Side-chain changes in a minibinder against a DUF6883 protein

The target is a DUF6883 domain-containing protein from Methylobacterium.

Target sequence: MTDPDAWPSRFHVTPAKVTAYLLNPSHRDGAAKCRFLAAFGFTPGDPDALMEALLDHARRPNFRGFLPGYRAIKLYFEGPFAARAGVDPQVRTVWQVDDADPSRTARFITLKPLPRPRP

Starting binder: MKLYREVLKIIYRMARQIRDPKNRKLFMKNIRIFIKFSRKMMRRLKALQEAGGARPEDGLSAEQFEQHLEKIIRIFLQYFKIFHEFLTAGQ

Predicted starting complex, target first:
Amino acid sequence: MTDPDAWPSRFHVTPAKVTAYLLNPSHRDGAAKCRFLAAFGFTPGDPDALMEALLDHARRPNFRGFLPGYRAIKLYFEGPFAARAGVDPQVRTVWQVDDADPSRTARFITLKPLPRPRP
Amino acid sequence: MKLYREVLKIIYRMARQIRDPKNRKLFMKNIRIFIKFSRKMMRRLKALQEAGGARPEDGLSAEQFEQHLEKIIRIFLQYFKIFHEFLTAGQ
Repeated sequence: MTDPDAWPSRFHVTPAKVTAYLLNPSHRDGAAKCRFLAAFGFTPGDPDALMEALLDHARRPNFRGFLPGYRAIKLYFEGPFAARAGVDPQVRTVWQVDDADPSRTARFITLKPLPRPRP
Repeated sequence: MKLYREVLKIIYRMARQIRDPKNRKLFMKNIRIFIKFSRKMMRRLKALQEAGGARPEDGLSAEQFEQHLEKIIRIFLQYFKIFHEFLTAGQ
């Protein structure tokens, strides 16, 4: 019998990660990310657009690796982020799957802009 | 630990099958991360076995810790298989 597929059954973005962190210009750690995302058309007035873009980014072709932990594993993805305006920027998204979670849900942790590839 | 050595052999074999050098380098980076994690956990296991009655960091016995570590290592192998399939698609 083969082992079950370890790939997450679902990906989830907690709404507060979008509204209180990534799209919050006053957040201590998120303000620079908020300015970055605003440059690509993501505004606090439409948080669902950002949530959809985050979920779309966590696709198998963007998968670049994992960060092992004793009770959880983080998965990271790198690739173009579907912008609302301008050229799609390169980003890393990080998601976590807790070992004890029987639903095998990967929840969004953070987004990091990446340098644009040089010609 | 026998499982760790078996998984390491498998994932190095997978790395050799990746023709694109950039993809192979990325796969090797993940192997190094896996090795670092696994060595850290095996050192903790050995310390727990030698200490006897010392309290484990997560409340598990040495036997329970080892069984949980084996489960985690099998999960990493599954992620390596998924990653390998993607990186070799179209070869």

Every structure here, and every gain, loss or neutral effect, is computed rather than measured.

1. Q: With the starting binder as the baseline, what happens on changing Lys71 to Phe and Phe80 to Tyr, both in helix 3? A: The result is a predicted loss, and the baseline stays. Lys71 forms a salt bridge with the target's Asp99, whereas Phe71 finds no lasting partner. Tyr80 rests against the target's Phe66 as Phe80 does, and the binder's Leu60 gains contact with target Tyr70. An unpartnered ring at 71 or an added hydroxyl at 80 could be the cost, but this round cannot separate them.

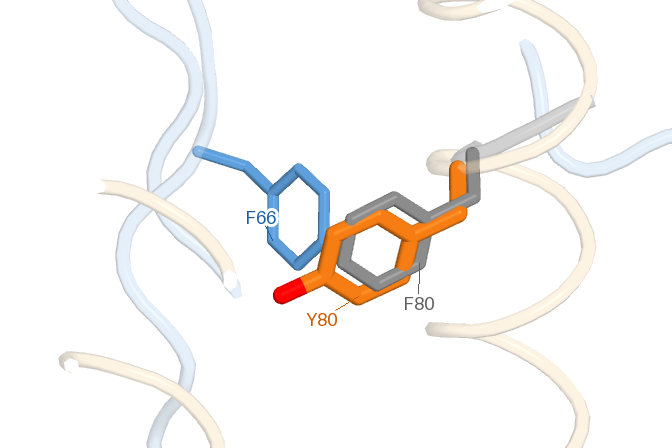
Phe80 to Tyr beside target Phe66, with the old side chain in gray, the new one in orange and the target in blue. Throughout, dashed lines are the polar contacts of just the one model drawn; some don't hold up in repeat predictions, and the text doesn't count them.

2. Q: How does the binder fare with Phe76 to Leu, in helix 3? A: It makes a large predicted gain and becomes the baseline. Phe76 lies against the target's Phe66, Pro68 and Ile73, a nonpolar patch on its strands. Leu76 keeps the contacts with Phe66 and Pro68 and adds none, so contacts alone do not explain the gain. A smaller, more adaptable hydrophobic side chain may fit here better than a rigid ring.

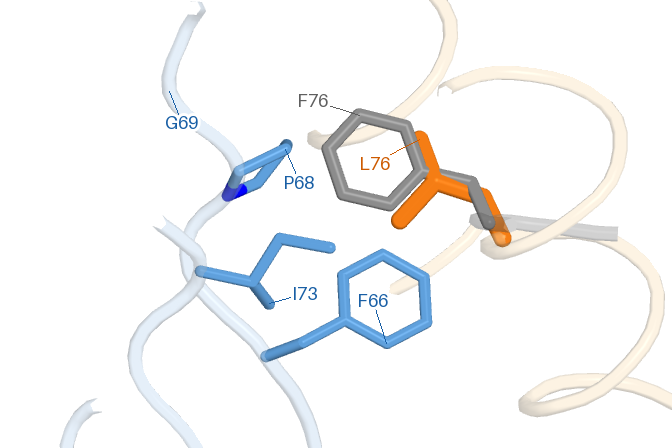
Phe76 to Leu, with target Phe66, Pro68, Gly69 and Ile73.

3. Q: What about Asn30 to His in helix 2, together with Phe80 to Lys? A: This variant scores far below the baseline and is set aside. In the baseline, Asn30 hydrogen-bonds to the backbone of the target's Arg64 and Phe66, and Phe80 leans on that same Phe66. The variant cannot be placed reliably on the target, so its contacts are unknown. Histidine may miss the backbone's hydrogen-bond geometry, and lysine would bring a charge to a nonpolar surface. Either could be responsible.

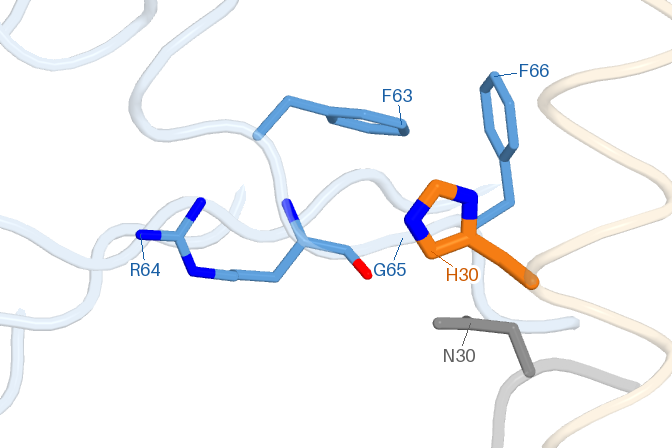
Asn30 to His, with target Phe63, Arg64, Gly65 and Phe66.

4. Q: What follows from Asn30 to Lys, paired with Phe86 to Val in helix 3? A: The pair is predicted to be deleterious and is not kept. Lys30 only grazes the target's Arg64 to Phe66 stretch, without asparagine's backbone hydrogen bonds. Phe86 sits against target Pro61, while the shorter Val86 just skims that area. Other contacts shift too: the binder's Leu26 leaves target Arg64, and its Phe37 gains target Tyr70. Both changed positions lose their hold, so neither can take the blame alone.

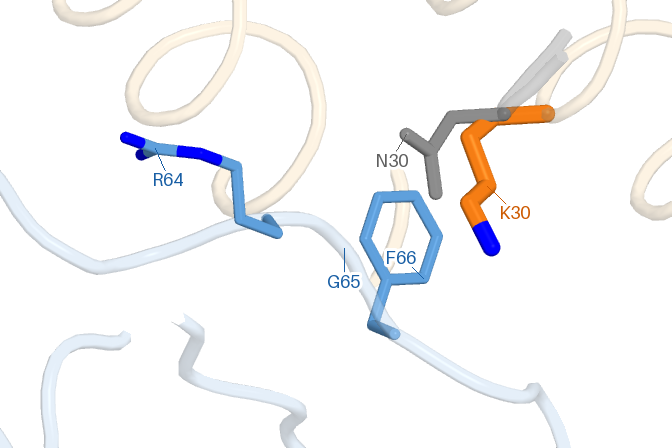
Asn30 to Lys, with target Arg64, Gly65 and Phe66.

5. Q: How do Phe80 to Leu and Phe83 to Leu, both in helix 3, compare with the baseline? A: They come out ahead in the prediction, and both join Leu76 in the new baseline. Each leucine keeps the target partners of the ring it replaces: Phe66 for position 80, and Phe63 and Arg64 for position 83. The binder's Leu76 also now reaches target Ile73. Less bulk may let the helix settle more snugly, though the credit belongs to the pair.

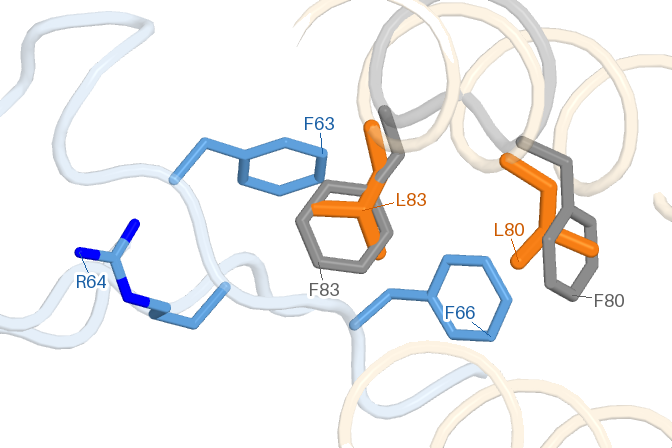
Phe80 to Leu and Phe83 to Leu, with target Phe63, Arg64 and Phe66.

6. Q: What is the effect of Leu76 to Phe with Gln78 to Asn, in the same helix? A: It is a large predicted loss, and the baseline holds. Phe76 meets the same target residues as Leu76, but the binder's Ile33 loses target Phe66. Gln78 touches the target's Asp3 and Ala6 and hydrogen-bonds to the Ala6 backbone, whereas the shorter Asn78 merely touches Ala6. Round 2 suggests that the ring at 76 accounts for much of the loss, although the missing hydrogen bond may add to it.

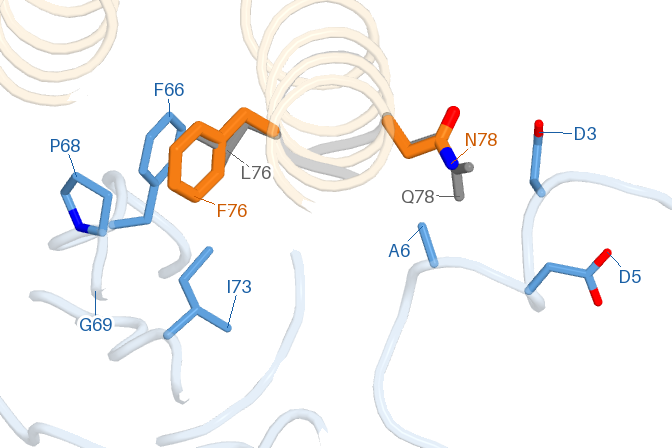
Leu76 to Phe and Gln78 to Asn, with target residues including Asp3, Ala6, Phe66, Pro68 and Ile73.

7. Q: Where do His68 to Met and Ile72 to Lys, in helix 3, leave the design? A: They leave it about level in the prediction, so neither is adopted. His68 touches the target's Tyr70 and Asp99 and hydrogen-bonds to the Tyr70 backbone, while Met68 makes no persistent contact. Ile72 simply lies against that tyrosine. Lys72 instead hydrogen-bonds to the target backbone at Gly69, Tyr70 and Ala72, touches Ile73, and takes over the Asp99 salt bridge from the binder's Lys71. The new polar contacts may offset those given up.

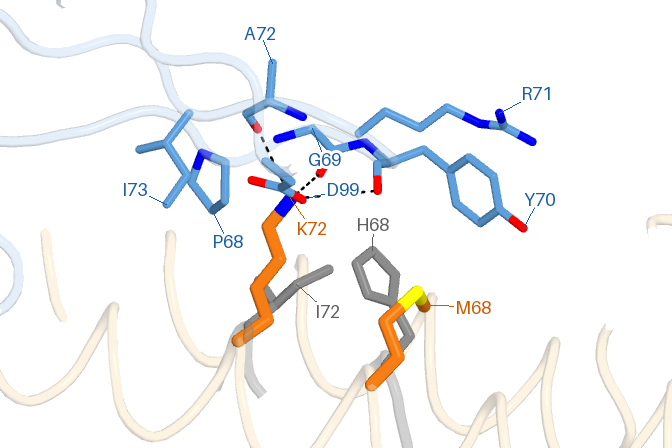
His68 to Met and Ile72 to Lys, with target Pro68 through Ile73 and Asp99.

8. Q: What does Phe37 to Pro do in helix 2? A: It is predicted to be strongly deleterious, and Phe37 stays. The ring covers the target's Pro68, Gly69 and Tyr70, where a strand runs into a loop, but proline only brushes Pro68. The binder's Phe65 also loses target Tyr70, and its His68 loses the hydrogen bond there. Proline offers less surface and lacks the backbone NH that a helix relies on, so lost packing and helix distortion are both plausible causes.

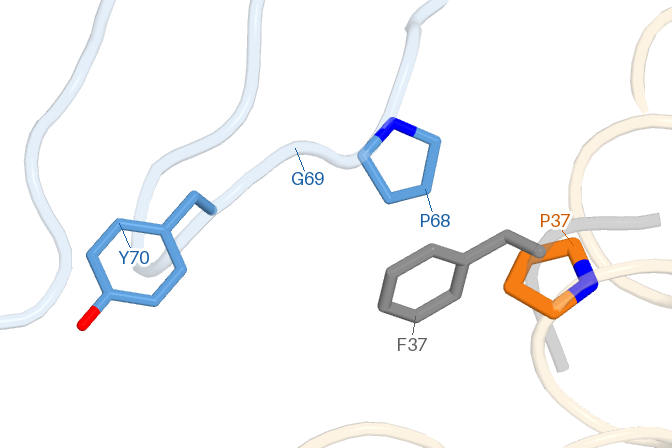
Phe37 to Pro, with target Pro68, Gly69 and Tyr70.

9. Q: What comes of Pro56 to Thr, in a binder loop, combined with His68 to Met? A: The combination is predicted to be neutral, and the baseline is unchanged. Pro56 has no regular target partner, and Thr56 makes only glancing contact with target Tyr70. Met68 stays against that tyrosine but lacks histidine's hydrogen bond and its contact with target Asp99. The binder's Asp58 also comes up against Tyr70. The His68 hydrogen bond thus appears dispensable, even without a lysine at 72.

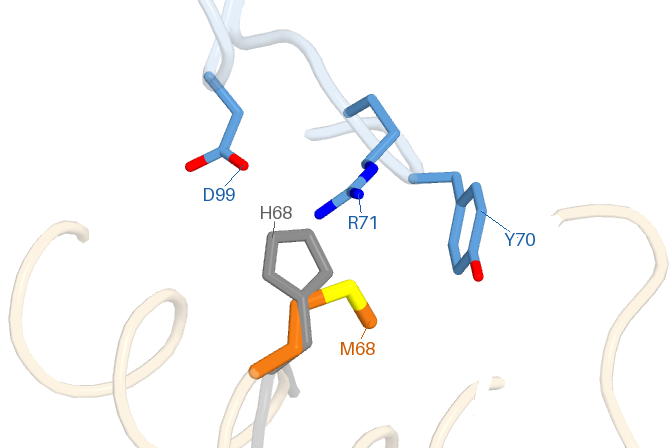
His68 to Met, with target Tyr70, Arg71 and Asp99.

10. Q: How does the design respond to Phe37 to Asp, plus Tyr79 to Ile in helix 3? A: It falls far behind in the prediction, and both changes are dropped. Baseline Phe37 spans the target's Pro68 to Tyr70. Tyr79 hydrogen-bonds to the backbone of target Ala6 and nestles among Ala6, Trp7, Phe63, Phe66, Ile73 and Leu75. No trustworthy arrangement of the variant complex emerges, leaving no new contacts to compare. A small, charged aspartate seems a poor substitute for a broad ring, but this round does not isolate it.

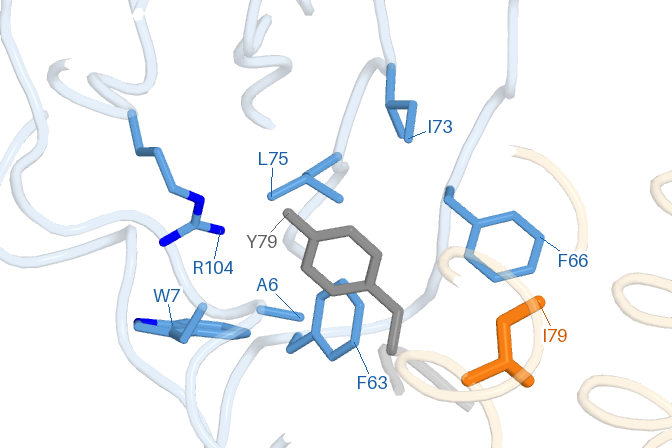
Tyr79 to Ile, with the variant overlaid on the earlier design's pose, near target residues including Ala6, Trp7, Phe63, Phe66, Ile73 and Leu75.

11. Q: What if Tyr79 to Ile is paired with Ile72 to Lys? A: The variant scores about the same as the baseline, which is retained. Ile79 gives up the target's Ala6 and Trp7 but keeps its hydrophobic Phe63, Phe66, Ile73 and Leu75. Lys72 trades contact with target Tyr70 for backbone hydrogen bonds at Gly69 and Ala72 and a salt bridge to Asp99. A nonpolar side chain seems sufficient at 79, at least alongside Lys72, which makes Asp37 the likelier cause of the loss in round 10.

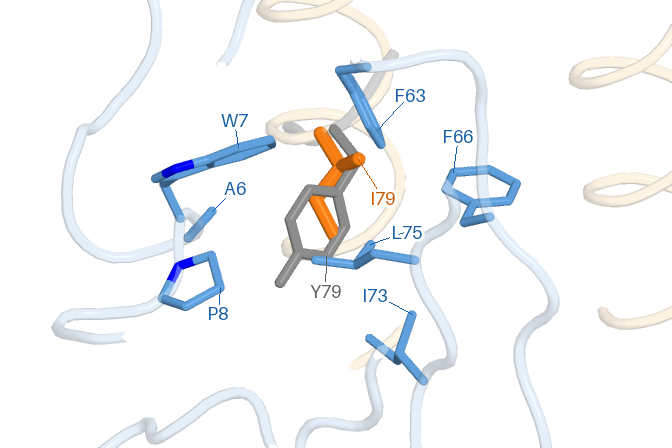
Tyr79 to Ile, with target Ala6, Trp7, Pro8, Phe63, Phe66, Ile73 and Leu75.

12. Q: What results from Ile33 to Ala in helix 2 and Phe65 to Met in helix 3? A: The prediction hardly moves, and neither change is carried forward. Ile33 rests on the target's Phe66 and Pro68, and Phe65 on its Tyr70. Their replacements make only faint contact with the same partners. Since thinning these contacts has little net effect, they probably play a supporting role.

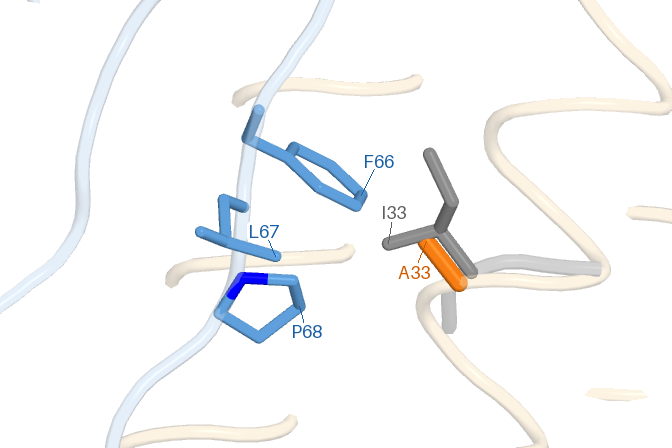
Ile33 to Ala, with target Phe66, Leu67 and Pro68.

13. Q: How does Ile72 to Lys perform alone? A: It is predicted to be neutral, so Ile72 remains. Lysine again hydrogen-bonds to the target backbone at Gly69, Tyr70 and Ala72 and pairs with Asp99. Meanwhile the binder's Lys71 loses its salt bridge, His68 its hydrogen bond, and Phe65 its contact with target Tyr70. This looks like an even exchange, a reminder to weigh a side chain's new contacts against what its neighbours lose.

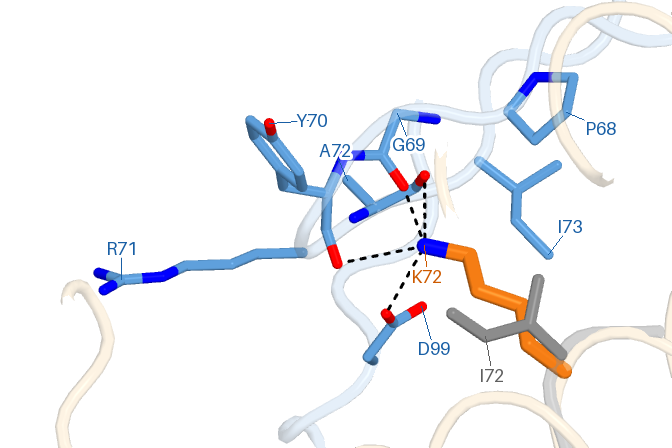
Ile72 to Lys, with target Pro68 through Ile73 and Asp99.

14. Q: What is the outcome of Tyr79 to Glu? A: It scores far below the baseline and is discarded. Of all the tyrosine's target partners, glutamate keeps only Phe66, and the binder's Phe86 also comes away from target Pro61. Isoleucine is tolerated here in round 11 without the hydrogen bond to target Ala6, so that bond is unlikely to be the main issue. More probably, a carboxylate is costly to bury among nonpolar residues and cannot replace the hydrophobic packing.

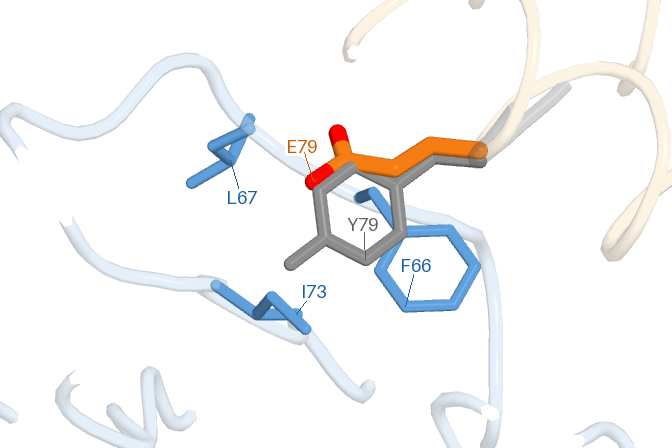
Tyr79 to Glu, with the old binder overlaid on the new pose, near target Phe66, Leu67 and Ile73.

15. Q: What do Lys71 to Arg and Ile72 to Val do together? A: They come out roughly even with the baseline in the prediction and are not kept. Arg71, though still positive, does not maintain the salt bridge to target Asp99. The shorter Val72 only skims the target's Gly69 and Tyr70, while the binder's Ile75 gains target Ile73. The salt bridge seems optional, so its absence alone is a weak explanation for round 1.

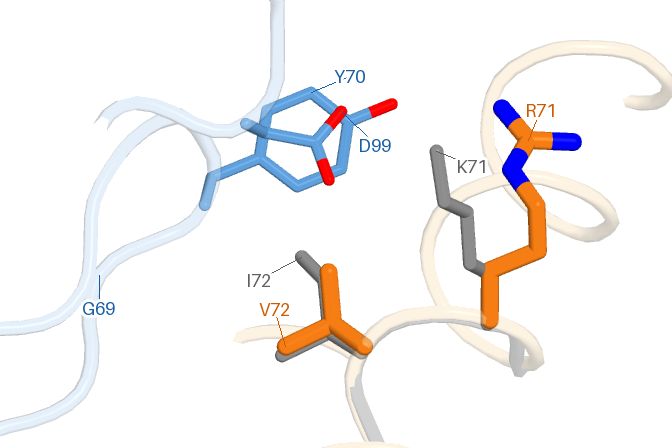
Lys71 to Arg and Ile72 to Val, with target Gly69, Tyr70 and Asp99.

16. Q: What does Pro56 to Thr do by itself? A: It brings no clear predicted gain or loss, and the baseline stands. As in round 9, threonine lightly brushes target Tyr70 where proline has no stable contact, and the binder's Asp58 settles against that tyrosine. This loop position probably lies too near the edge of the interface to matter much.

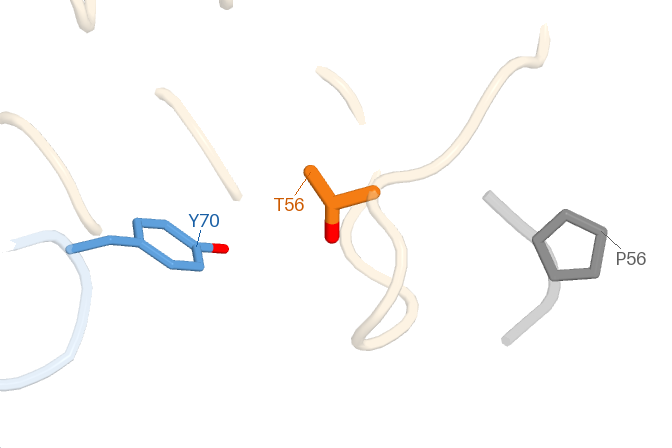
Pro56 to Thr, with the old binder overlaid on the new pose, near target Tyr70.

The best design overall is the baseline from round 5, carrying Phe76 to Leu, Phe80 to Leu and Phe83 to Leu. It scores far above the start, and its interface is predicted with confidence.

Final binder: MKLYREVLKIIYRMARQIRDPKNRKLFMKNIRIFIKFSRKMMRRLKALQEAGGARPEDGLSAEQFEQHLEKIIRILLQYLKILHEFLTAGQ

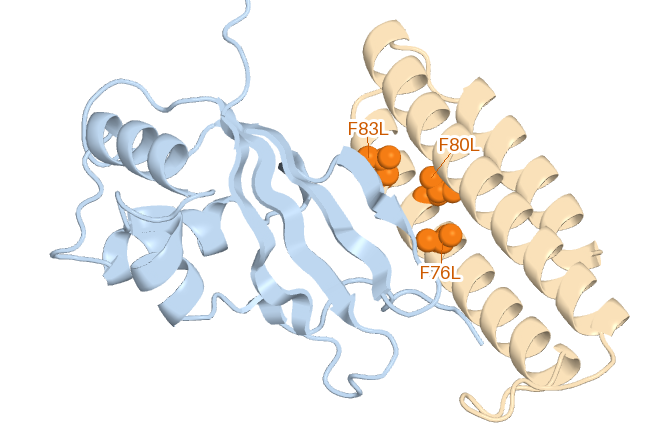
The whole final complex, with the target in pale blue, the binder in pale orange and the side chains that differ from the start as orange spheres.

The predictions favor a binder that lays a well-fitted hydrophobic face across the target's Phe63, Phe66, Pro68, Ile73 and Leu75. On the binder, leucine is strongly preferred to phenylalanine at 76, and leucines at 80 and 83 are preferred as a pair. Position 79 appears to need a sizeable hydrophobic side chain: tyrosine serves, as does isoleucine alongside Lys72. In helix 2, the predictions favor keeping Phe37 over the target's Pro68 to Tyr70, and probably Asn30 for its hydrogen bonds to the strand backbone, though Asn30 is never changed alone. The same caution applies to keeping the binder's Gln78 and Phe86.

Binder positions 33, 56, 65, 68 and 72 tolerate the changes tried, as does 71 with arginine, and new polar contacts around the target's Tyr70 and Asp99 bring no net predicted gain. The clearest things to avoid in the binder are phenylalanine at 76, proline at 37 and glutamate at 79. Paired changes also argue, less directly, against charges at 30, 37 and 80.